# A nanobody at the surface of a Rieske domain

The starting design was a 118-residue nanobody set against a bacterial Rieske domain-containing protein.

Target sequence: MSEVEYHPVAKVGDLGEEDVMAVFVGEEEIALYNIEGQYFATHGICTHEDIGLADGFVEGDLIECPLHSACFEIKTGKAVTPPAEIDLKTYPVKVEGDTIYVGVEQSI

Starting nanobody: QVQLQESGGGLVQPGGSLRLSCAASGSTSNIYVMGWYRQVPGKERELVATISRRGGEYFADSARGRFTISRGNAKNTVYLQMNNLKPEDTAVYYCWSFDIGPRLSTTWGQGTQVTVSS

Modelled complex:
Amino acid sequence: MSEVEYHPVAKVGDLGEEDVMAVFVGEEEIALYNIEGQYFATHGICTHEDIGLADGFVEGDLIECPLHSACFEIKTGKAVTPPAEIDLKTYPVKVEGDTIYVGVEQSI
Amino acid sequence: QVQLQESGGGLVQPGGSLRLSCAASGSTSNIYVMGWYRQVPGKERELVATISRRGGEYFADSARGRFTISRGNAKNTVYLQMNNLKPEDTAVYYCWSFDIGPRLSTTWGQGTQVTVSS
Repeated sequence: MSEVEYHPVAKVGDLGEEDVMAVFVGEEEIALYNIEGQYFATHGICTHEDIGLADGFVEGDLIECPLHSACFEIKTGKAVTPPAEIDLKTYPVKVEGDTIYVGVEQSI
Repeated sequence: QVQLQESGGGLVQPGGSLRLSCAASGSTSNIYVMGWYRQVPGKERELVATISRRGGEYFADSARGRFTISRGNAKNTVYLQMNNLKPEDTAVYYCWSFDIGPRLSTTWGQGTQVTVSS
């Protein structure tokens, strides 16, 4: 049975609306997004090329990879335009006080 | 609702050039990516090139180095400049767009025939 462990990764003030930042849980690079005051998280590396999504561009519900402009839907991780064909992993996010936490599954 | 109209297809000799155009009309303010696919009868459509609203481009291996993609001044028209055409480039070319409106959506054009014949 997998369990989700929540890790503090940022403060609410660290990330403005319609923006993205890289955060880390151990070796896991994660992209953290603020969409209209709600926070979401995906794997932080574009599935088409090894490039960080935090250097990309948020447009509405999309993240555009900075290298080849592959687009993913932030809330689901789904690859929605070429050249990406592989979806991003998503992670649960919660805010307690002014701290943002990202949940990461721990395999047994 | 978005409508796409392709133009510029035709017959050309190997080594020649064609310029395809695609004009978007209707509710175009949320179009984020435009591009081109092509299809040979009996095969699946294959990506040729895309361009995002921010100007980011991608080319399939078969097109890289020979084709260029651009958007018009209003960003509702996309062009595919095809140079050094080969018989294997013969296909129906479809304009394609991706819209970031209230729901994510895709629109396809009707297609334009490109024939490269020696």

Numbering runs sequentially along each chain, without an antibody scheme. All structures were computed, and every change in binding is a model's estimate, not a measurement.

In the nanobody's CDR1 loop, Tyr32 lay against target Glu59, Glu64 and Cys71, hydrogen-bonding to Glu64. CDR2 reached from target Phe57 to His48, His68 and Pro83. CDR3 covered target Leu62, Glu73, Val80, Thr81 and Pro82, with framework Leu47 also resting on that proline. Each mutant of the nanobody was built from, and compared with, the current lead, meaning the best design up to that point.

## CDR2 and the target surface around Glu64

The first mutant combined Ser52Pro, Gly56Asn and Tyr58Lys. Ser52 had hydrogen-bonded to target Glu64, Gly56 had grazed target Glu64 and Ser69, and Tyr58 had lain against target His48, His68 and Pro83. The calculation strongly disfavored it and gave no reliable pose. Proline lacks serine's hydroxyl and lysine lacks tyrosine's flat ring, so either might have removed an anchor.

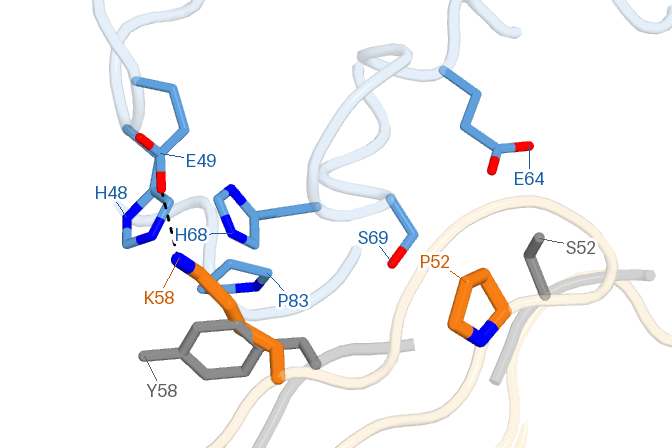
Tyr58Lys and Ser52Pro near target His48, Glu64, His68 and Pro83, with old side chains gray, new ones orange and target residues blue. Only one of the repeated predictions is pictured each time, with dashes for its possible hydrogen bonds; the discussion ignores those that don't recur across predictions.

Next, Gly56Asn was paired with Arg54Met, replacing an arginine that rested on target Phe57. This was a predicted gain, and the mutant became the current lead. Met54 touched target Phe57 and Glu64. Asn56 hydrogen-bonded to target Glu64 and the backbone of Cys65 and Pro66, while meeting Leu67 and His68. A small amide can both donate and accept hydrogen bonds, which probably suited this loop's exposed backbone, although neither mutation was tested alone. Nanobody Thr50 and Ser52 also picked up target Ser69, and Tyr32 gained target Leu62 as Leu104 lost it.

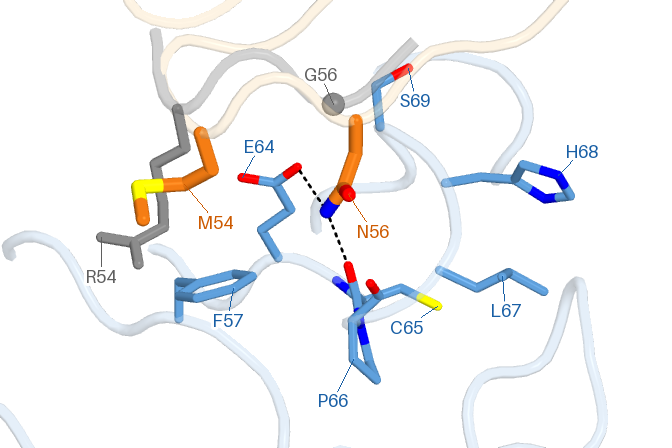
Gly56Asn and Arg54Met beside target Phe57 and the stretch from Glu64 to Ser69.

Met54Ala and Leu104Val shortened two side chains, one lying on target Phe57 and Glu64, the other on target Glu73. A predicted loss followed. Ala54 kept only Phe57, Val104 hardly reached Glu73, and Tyr32 lost target Leu62. The smaller residues probably left less surface buried.

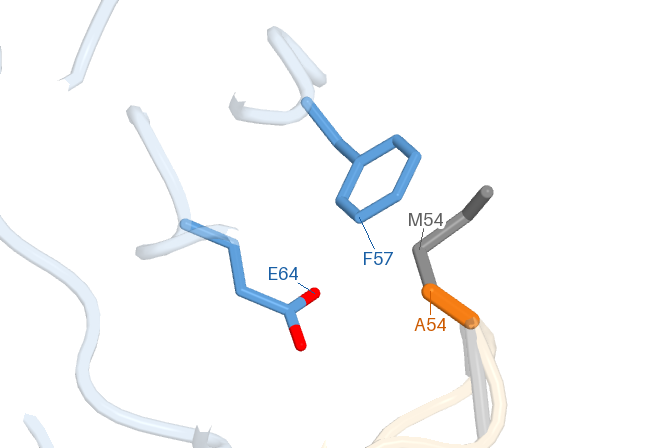
Met54Ala with target Phe57 and Glu64.

Met54Tyr changed the same CDR2 position and came with Trp96Asn, at a CDR3 residue covering target Thr81 and Pro82. The predicted loss was large. Tyr54 retained methionine's contacts and added a hydrogen bond to target Glu59, whereas Asn96 had no stable partner. Losing the broad indole ring over the target's proline was therefore the likelier cause.

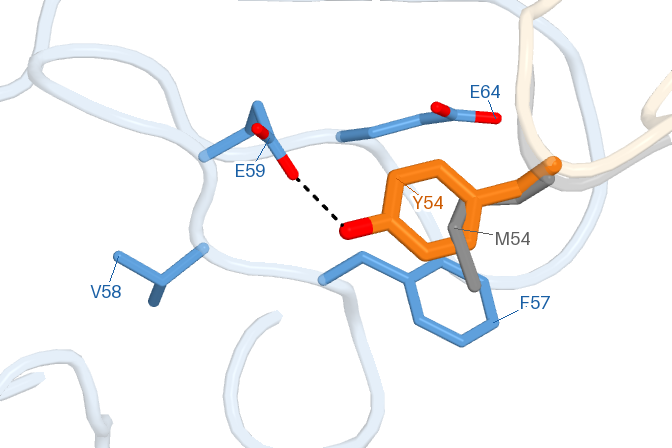
Met54Tyr among target Phe57, Glu59 and Glu64.

## The contacts of CDR1, CDR2 and CDR3 across the site

Tyr32His and Tyr58Arg replaced two tyrosines. The first touched target Glu59, Leu62, Glu64 and Cys71, and the second target His48, His68 and Pro83. This pair was heavily disfavored, and the model could not place it with confidence. Histidine may have been too short to keep the hydrogen bond to Glu64, and flexible arginine may have covered the target's rings poorly.

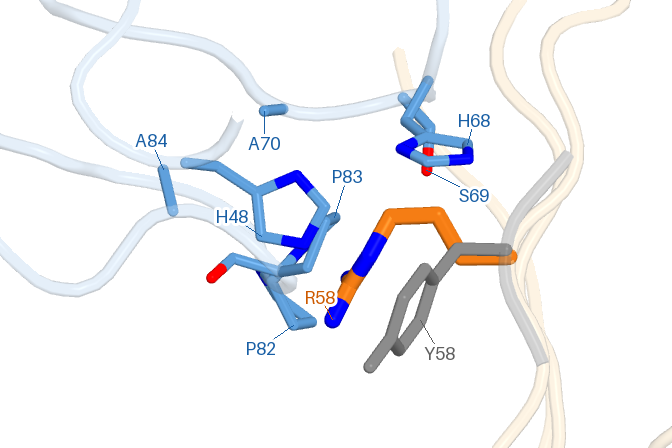
Tyr58Arg, overlaid on the earlier design's pose, near target His48, His68 and Pro83.

Another mutant carried Val33Ala, Tyr58Met and Leu104Arg. Val33 had touched target Thr81, Tyr58 the target's histidines and Pro83, and Leu104 target Glu73. It brought a large predicted loss, with no dependable pose. Methionine kept some hydrophobic character at 58, so the missing ring may have mattered, though the other two mutations could also have been responsible.

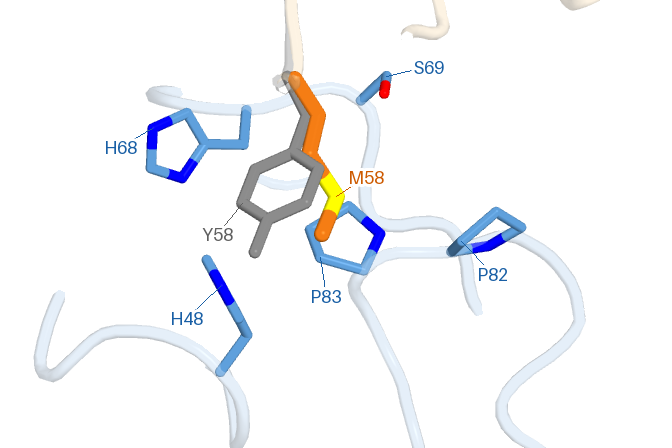
Tyr58Met, placed on the earlier design's pose, with target His48, His68 and Pro83.

Ser52Pro and Leu104Val returned alongside Asn56Lys. The original residues had contacted target Glu64 and Ser69, Glu73, and the Glu64 to His68 stretch, respectively. The calculation disfavored this mutant by a wide margin and left its placement uncertain. Proline could have distorted CDR2, while lysine's long, donor-only side chain was unlikely to reproduce asparagine's close hydrogen bonds.

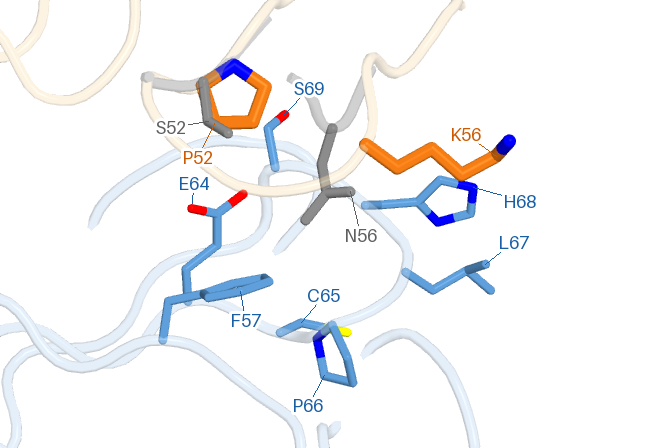
Asn56Lys and Ser52Pro, superimposed on the earlier design's pose, beside target Glu64 through Ser69.

Val33Lys, Trp96Glu and Ile100Arg put charges at three nonpolar positions. Val33 and Trp96 had shared target Thr81, Trp96 also covered Pro82, and Ile100 lay on target Glu59 and Leu62. The result was a steep predicted loss without a credible pose. Burying charges means stripping away their water, a cost this largely uncharged patch probably could not repay.

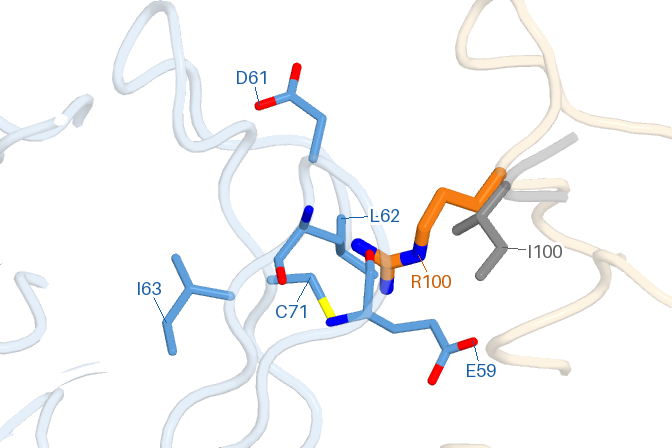
Ile100Arg, laid onto the earlier design's pose, near target Glu59, Asp61 and Leu62.

Tyr58His, Phe98Asp and Ile100His came next. Tyr58 had met target His48, His68 and Pro83, Phe98 target Leu62, Val80 and Thr81, and Ile100 target Glu59 and Leu62. These mutations were strongly disfavored, and no trustworthy complex emerged. Aspartate seemed a poor partner for leucine and valine, but its effect could not be separated from that of the histidines.

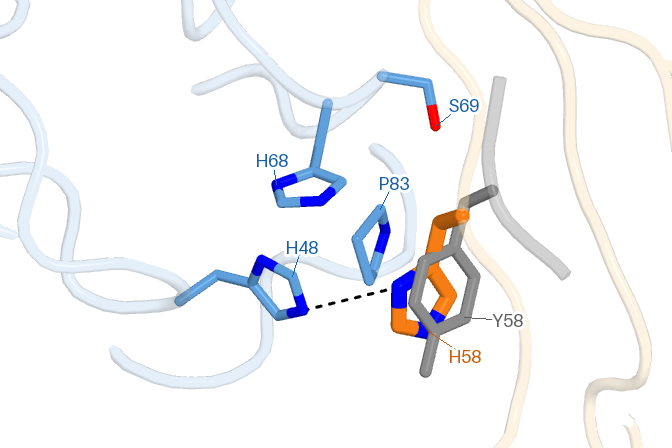
Tyr58His with target His48, His68, Ser69 and Pro83.

Ser52Gly, Arg53Gln and Asn56Tyr all fell within CDR2. Ser52 and Asn56 had both hydrogen-bonded to target Glu64, and Arg53 had formed a salt bridge with target Glu59. The predicted loss was severe and the pose unresolved. Removing a hydroxyl and a charge while enlarging residue 56 plausibly dismantled the polar network.

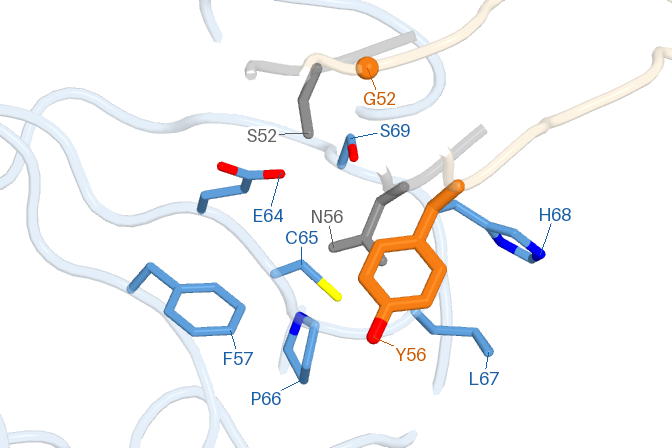
Asn56Tyr and Ser52Gly beside target Phe57 and Glu64 through Ser69.

Asn56Phe was then combined with Glu57Leu and Leu104His. Asn56 had bonded to target Glu64 and the adjoining backbone, Glu57 had only brushed target Leu67, His68 and Ser69, and Leu104 had touched target Glu73. This mutant was also sharply disfavored, with no reliable placement. Phenylalanine's ring cannot make asparagine's hydrogen bonds, and like lysine and tyrosine it may have been too large here.

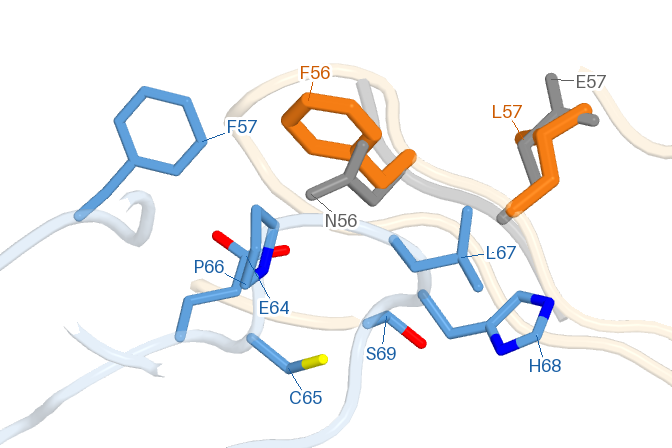
Asn56Phe and Glu57Leu near target Glu64, Leu67, His68 and Ser69.

## Position 54, CDR3 and the rim of the interface

Met54Arg restored the original residue over target Phe57 and Glu64. It came with Leu104Phe, at the contact with target Glu73, and Thr106Asp, where there was no stable contact. The calculation favored this mutant, which became the current lead. Arg54 kept both contacts and added a salt bridge to target Glu59. Phe104 spread across target Asp61, Leu62, Glu73 and Val80, although Phe98 lost Leu62, and Asp106 stayed clear of the target. The ring's wider coverage and the new charge pair were both plausible contributors.

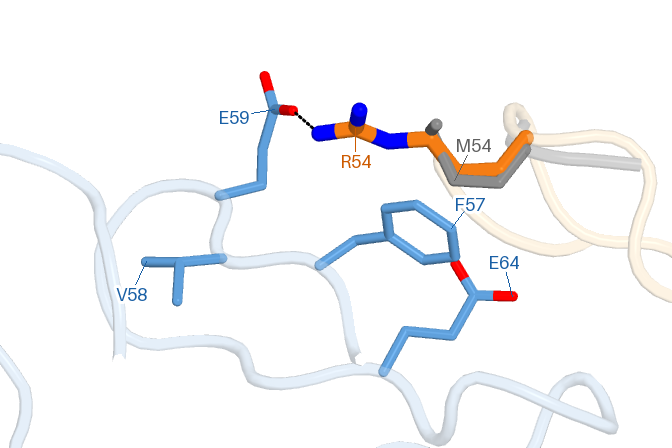
Met54Arg with target Phe57, Glu59 and Glu64.

Glu57Thr and Arg103Pro altered one residue that skimmed target Leu67, His68 and Ser69 and another with no lasting contact. Predicted binding was essentially unchanged, so the current lead was kept. Thr57 skimmed the same residues and Pro103 made no stable contact, suggesting that neither position carried much of the interface.

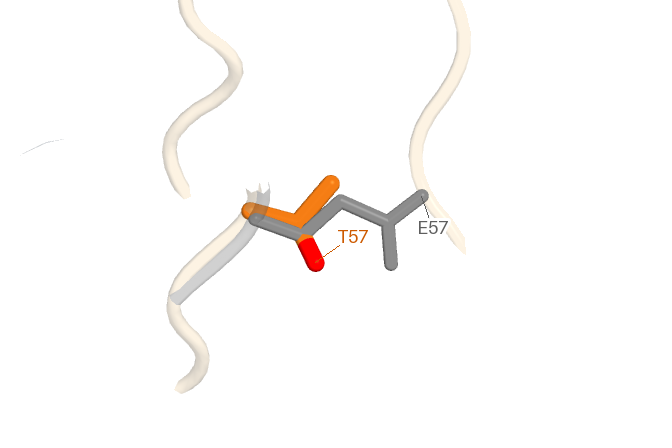
Glu57Thr, with no target residue near enough to be drawn.

Gly55Leu and Pro102Arg replaced two residues that had no steady partner on the target. The calculation was indifferent, and the pair was not retained. Neither new side chain found a partner, so the extra bulk and charge probably remained in solvent.

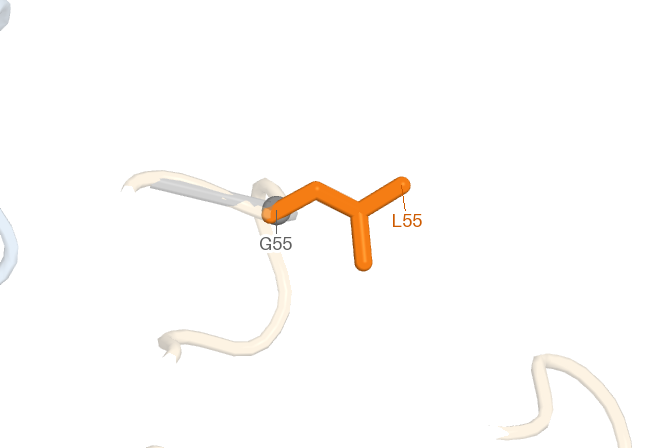
Gly55Leu, with no target residue within drawing distance.

Thr50Val and Arg54Leu replaced the residues that hydrogen-bonded to target Ser69 and formed a salt bridge with target Glu59. The prediction stayed about level, leaving the current lead in place. Val50 rested on target Pro82, and Leu54 still covered target Phe57 and Glu64. Tyr32 lost target Glu59, and Asn56 lost its contacts with target Cys65 and Leu67. Nonpolar packing may have compensated, and the salt bridge from position 54 appeared dispensable.

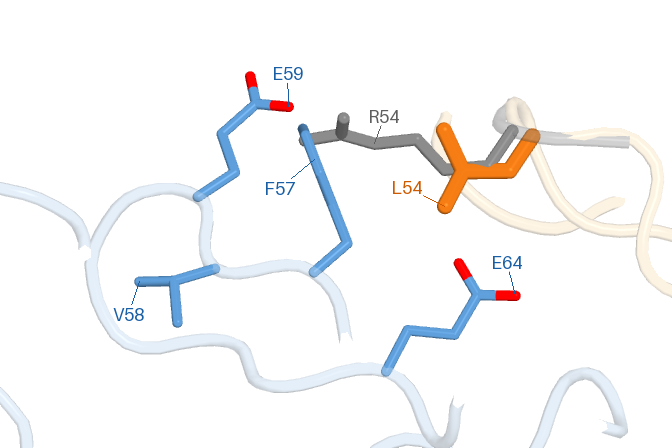
Arg54Leu among target Phe57, Glu59 and Glu64.

Gly55Met, at a position without stable contacts, accompanied Phe104Pro, which removed the ring covering target Asp61, Leu62, Glu73 and Val80. A large predicted loss resulted. Neither new residue engaged the target, Tyr32 lost target Leu62, and Arg53 lost its salt bridge to target Glu59. Because leucine had been tolerated at 55, the likelier cause was Phe104Pro, which gave up packing and may have bent CDR3.

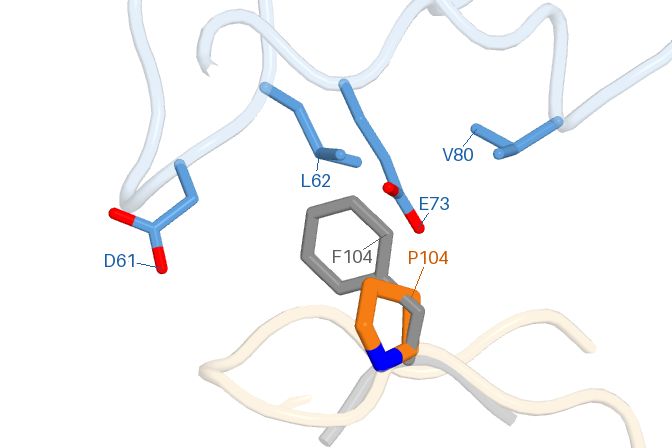
Phe104Pro with target Asp61, Leu62, Glu73 and Val80.

Val33Ser and Phe98Tyr each introduced a hydroxyl. Both old residues had touched target Thr81, and Phe98 also met target Val80. The calculation disfavored the pair strongly. Ser33 scarcely reached Thr81, while Tyr98 kept phenylalanine's contacts. Elsewhere, Phe104 lost target Val80, Asn56 exchanged target Leu67 for Ser69, and Thr50 gained target Pro82. Added polarity may have unsettled a snug nonpolar patch, but these modest shifts did not fully explain so large a loss.

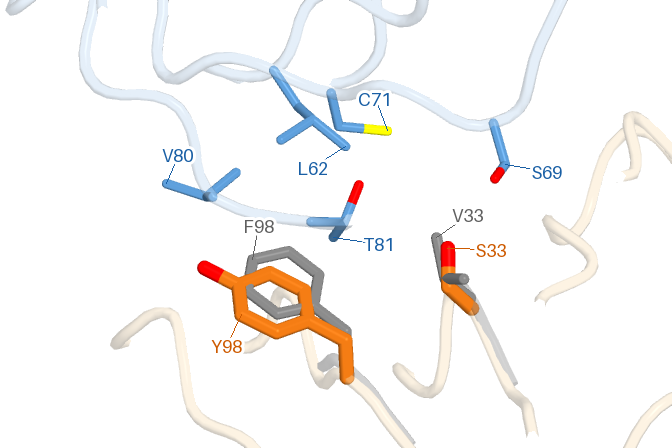
Phe98Tyr and Val33Ser near target Leu62, Val80 and Thr81.

Asn30Ser, Ile31Val and Pro102Arg changed three residues with no persistent target contact. There was no appreciable predicted gain or loss, and the current lead stood. The replacements also stayed off the target, which likely explained the neutral result.

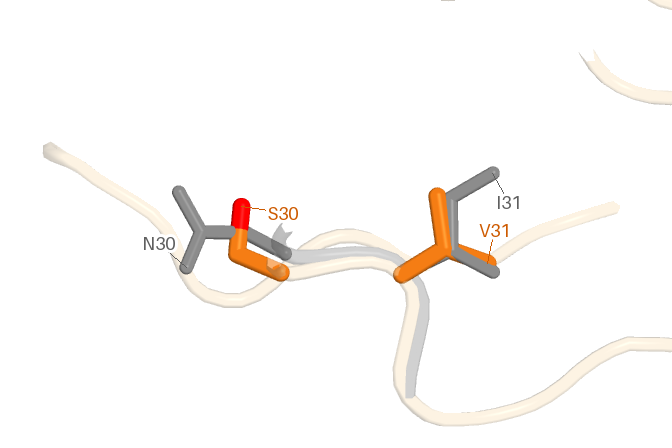
Asn30Ser and Ile31Val, with no target residue close enough to appear.

## The interface as a whole

The best design carried Gly56Asn, Leu104Phe and Thr106Asp, with position 54 back at arginine. The calculation favored it greatly over the start and modelled its interface with confidence.

Final nanobody: QVQLQESGGGLVQPGGSLRLSCAASGSTSNIYVMGWYRQVPGKERELVATISRRGNEYFADSARGRFTISRGNAKNTVYLQMNNLKPEDTAVYYCWSFDIGPRFSDTWGQGTQVTVSS

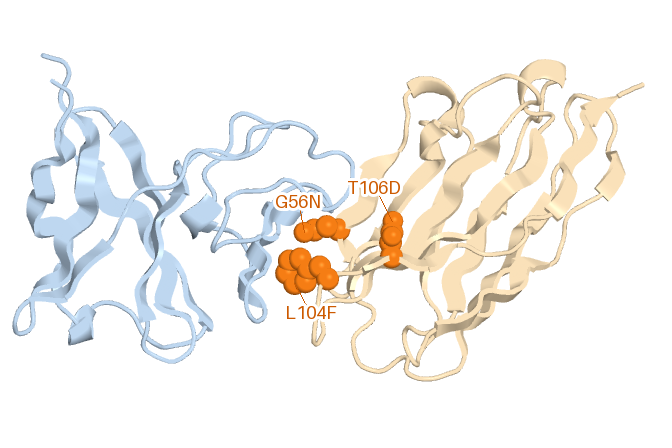
The final complex, with the target pale blue, the nanobody pale orange and side chains that differ from the start as orange spheres.

Around target Glu64 and the loop that follows it, the predictions favored compact hydrogen-bonding side chains: nanobody Ser52 and Asn56, supported by Tyr32. Arg53 paired with target Glu59. Position 54 accepted arginine, methionine or leucine, apparently needing enough length to cover target Phe57 and Glu64 more than it needed a charge.

Elsewhere they favored rings and nonpolar packing: Tyr58 on target His48, His68 and Pro83, Trp96 and Val33 around target Thr81, Phe98 on target Val80, and Ile100 and Phe104 on target Leu62. Nanobody positions 30, 31, 55, 57, 102 and 103 tolerated at least one substitution each.

Since mutations always came in groups, the warnings for single positions remain inferences. The predictions argued against proline at 52 or 104, large side chains at 56, replacing Tyr58, shrinking the packing residues, and placing charged or polar groups against the target's Val80 to Pro82 patch.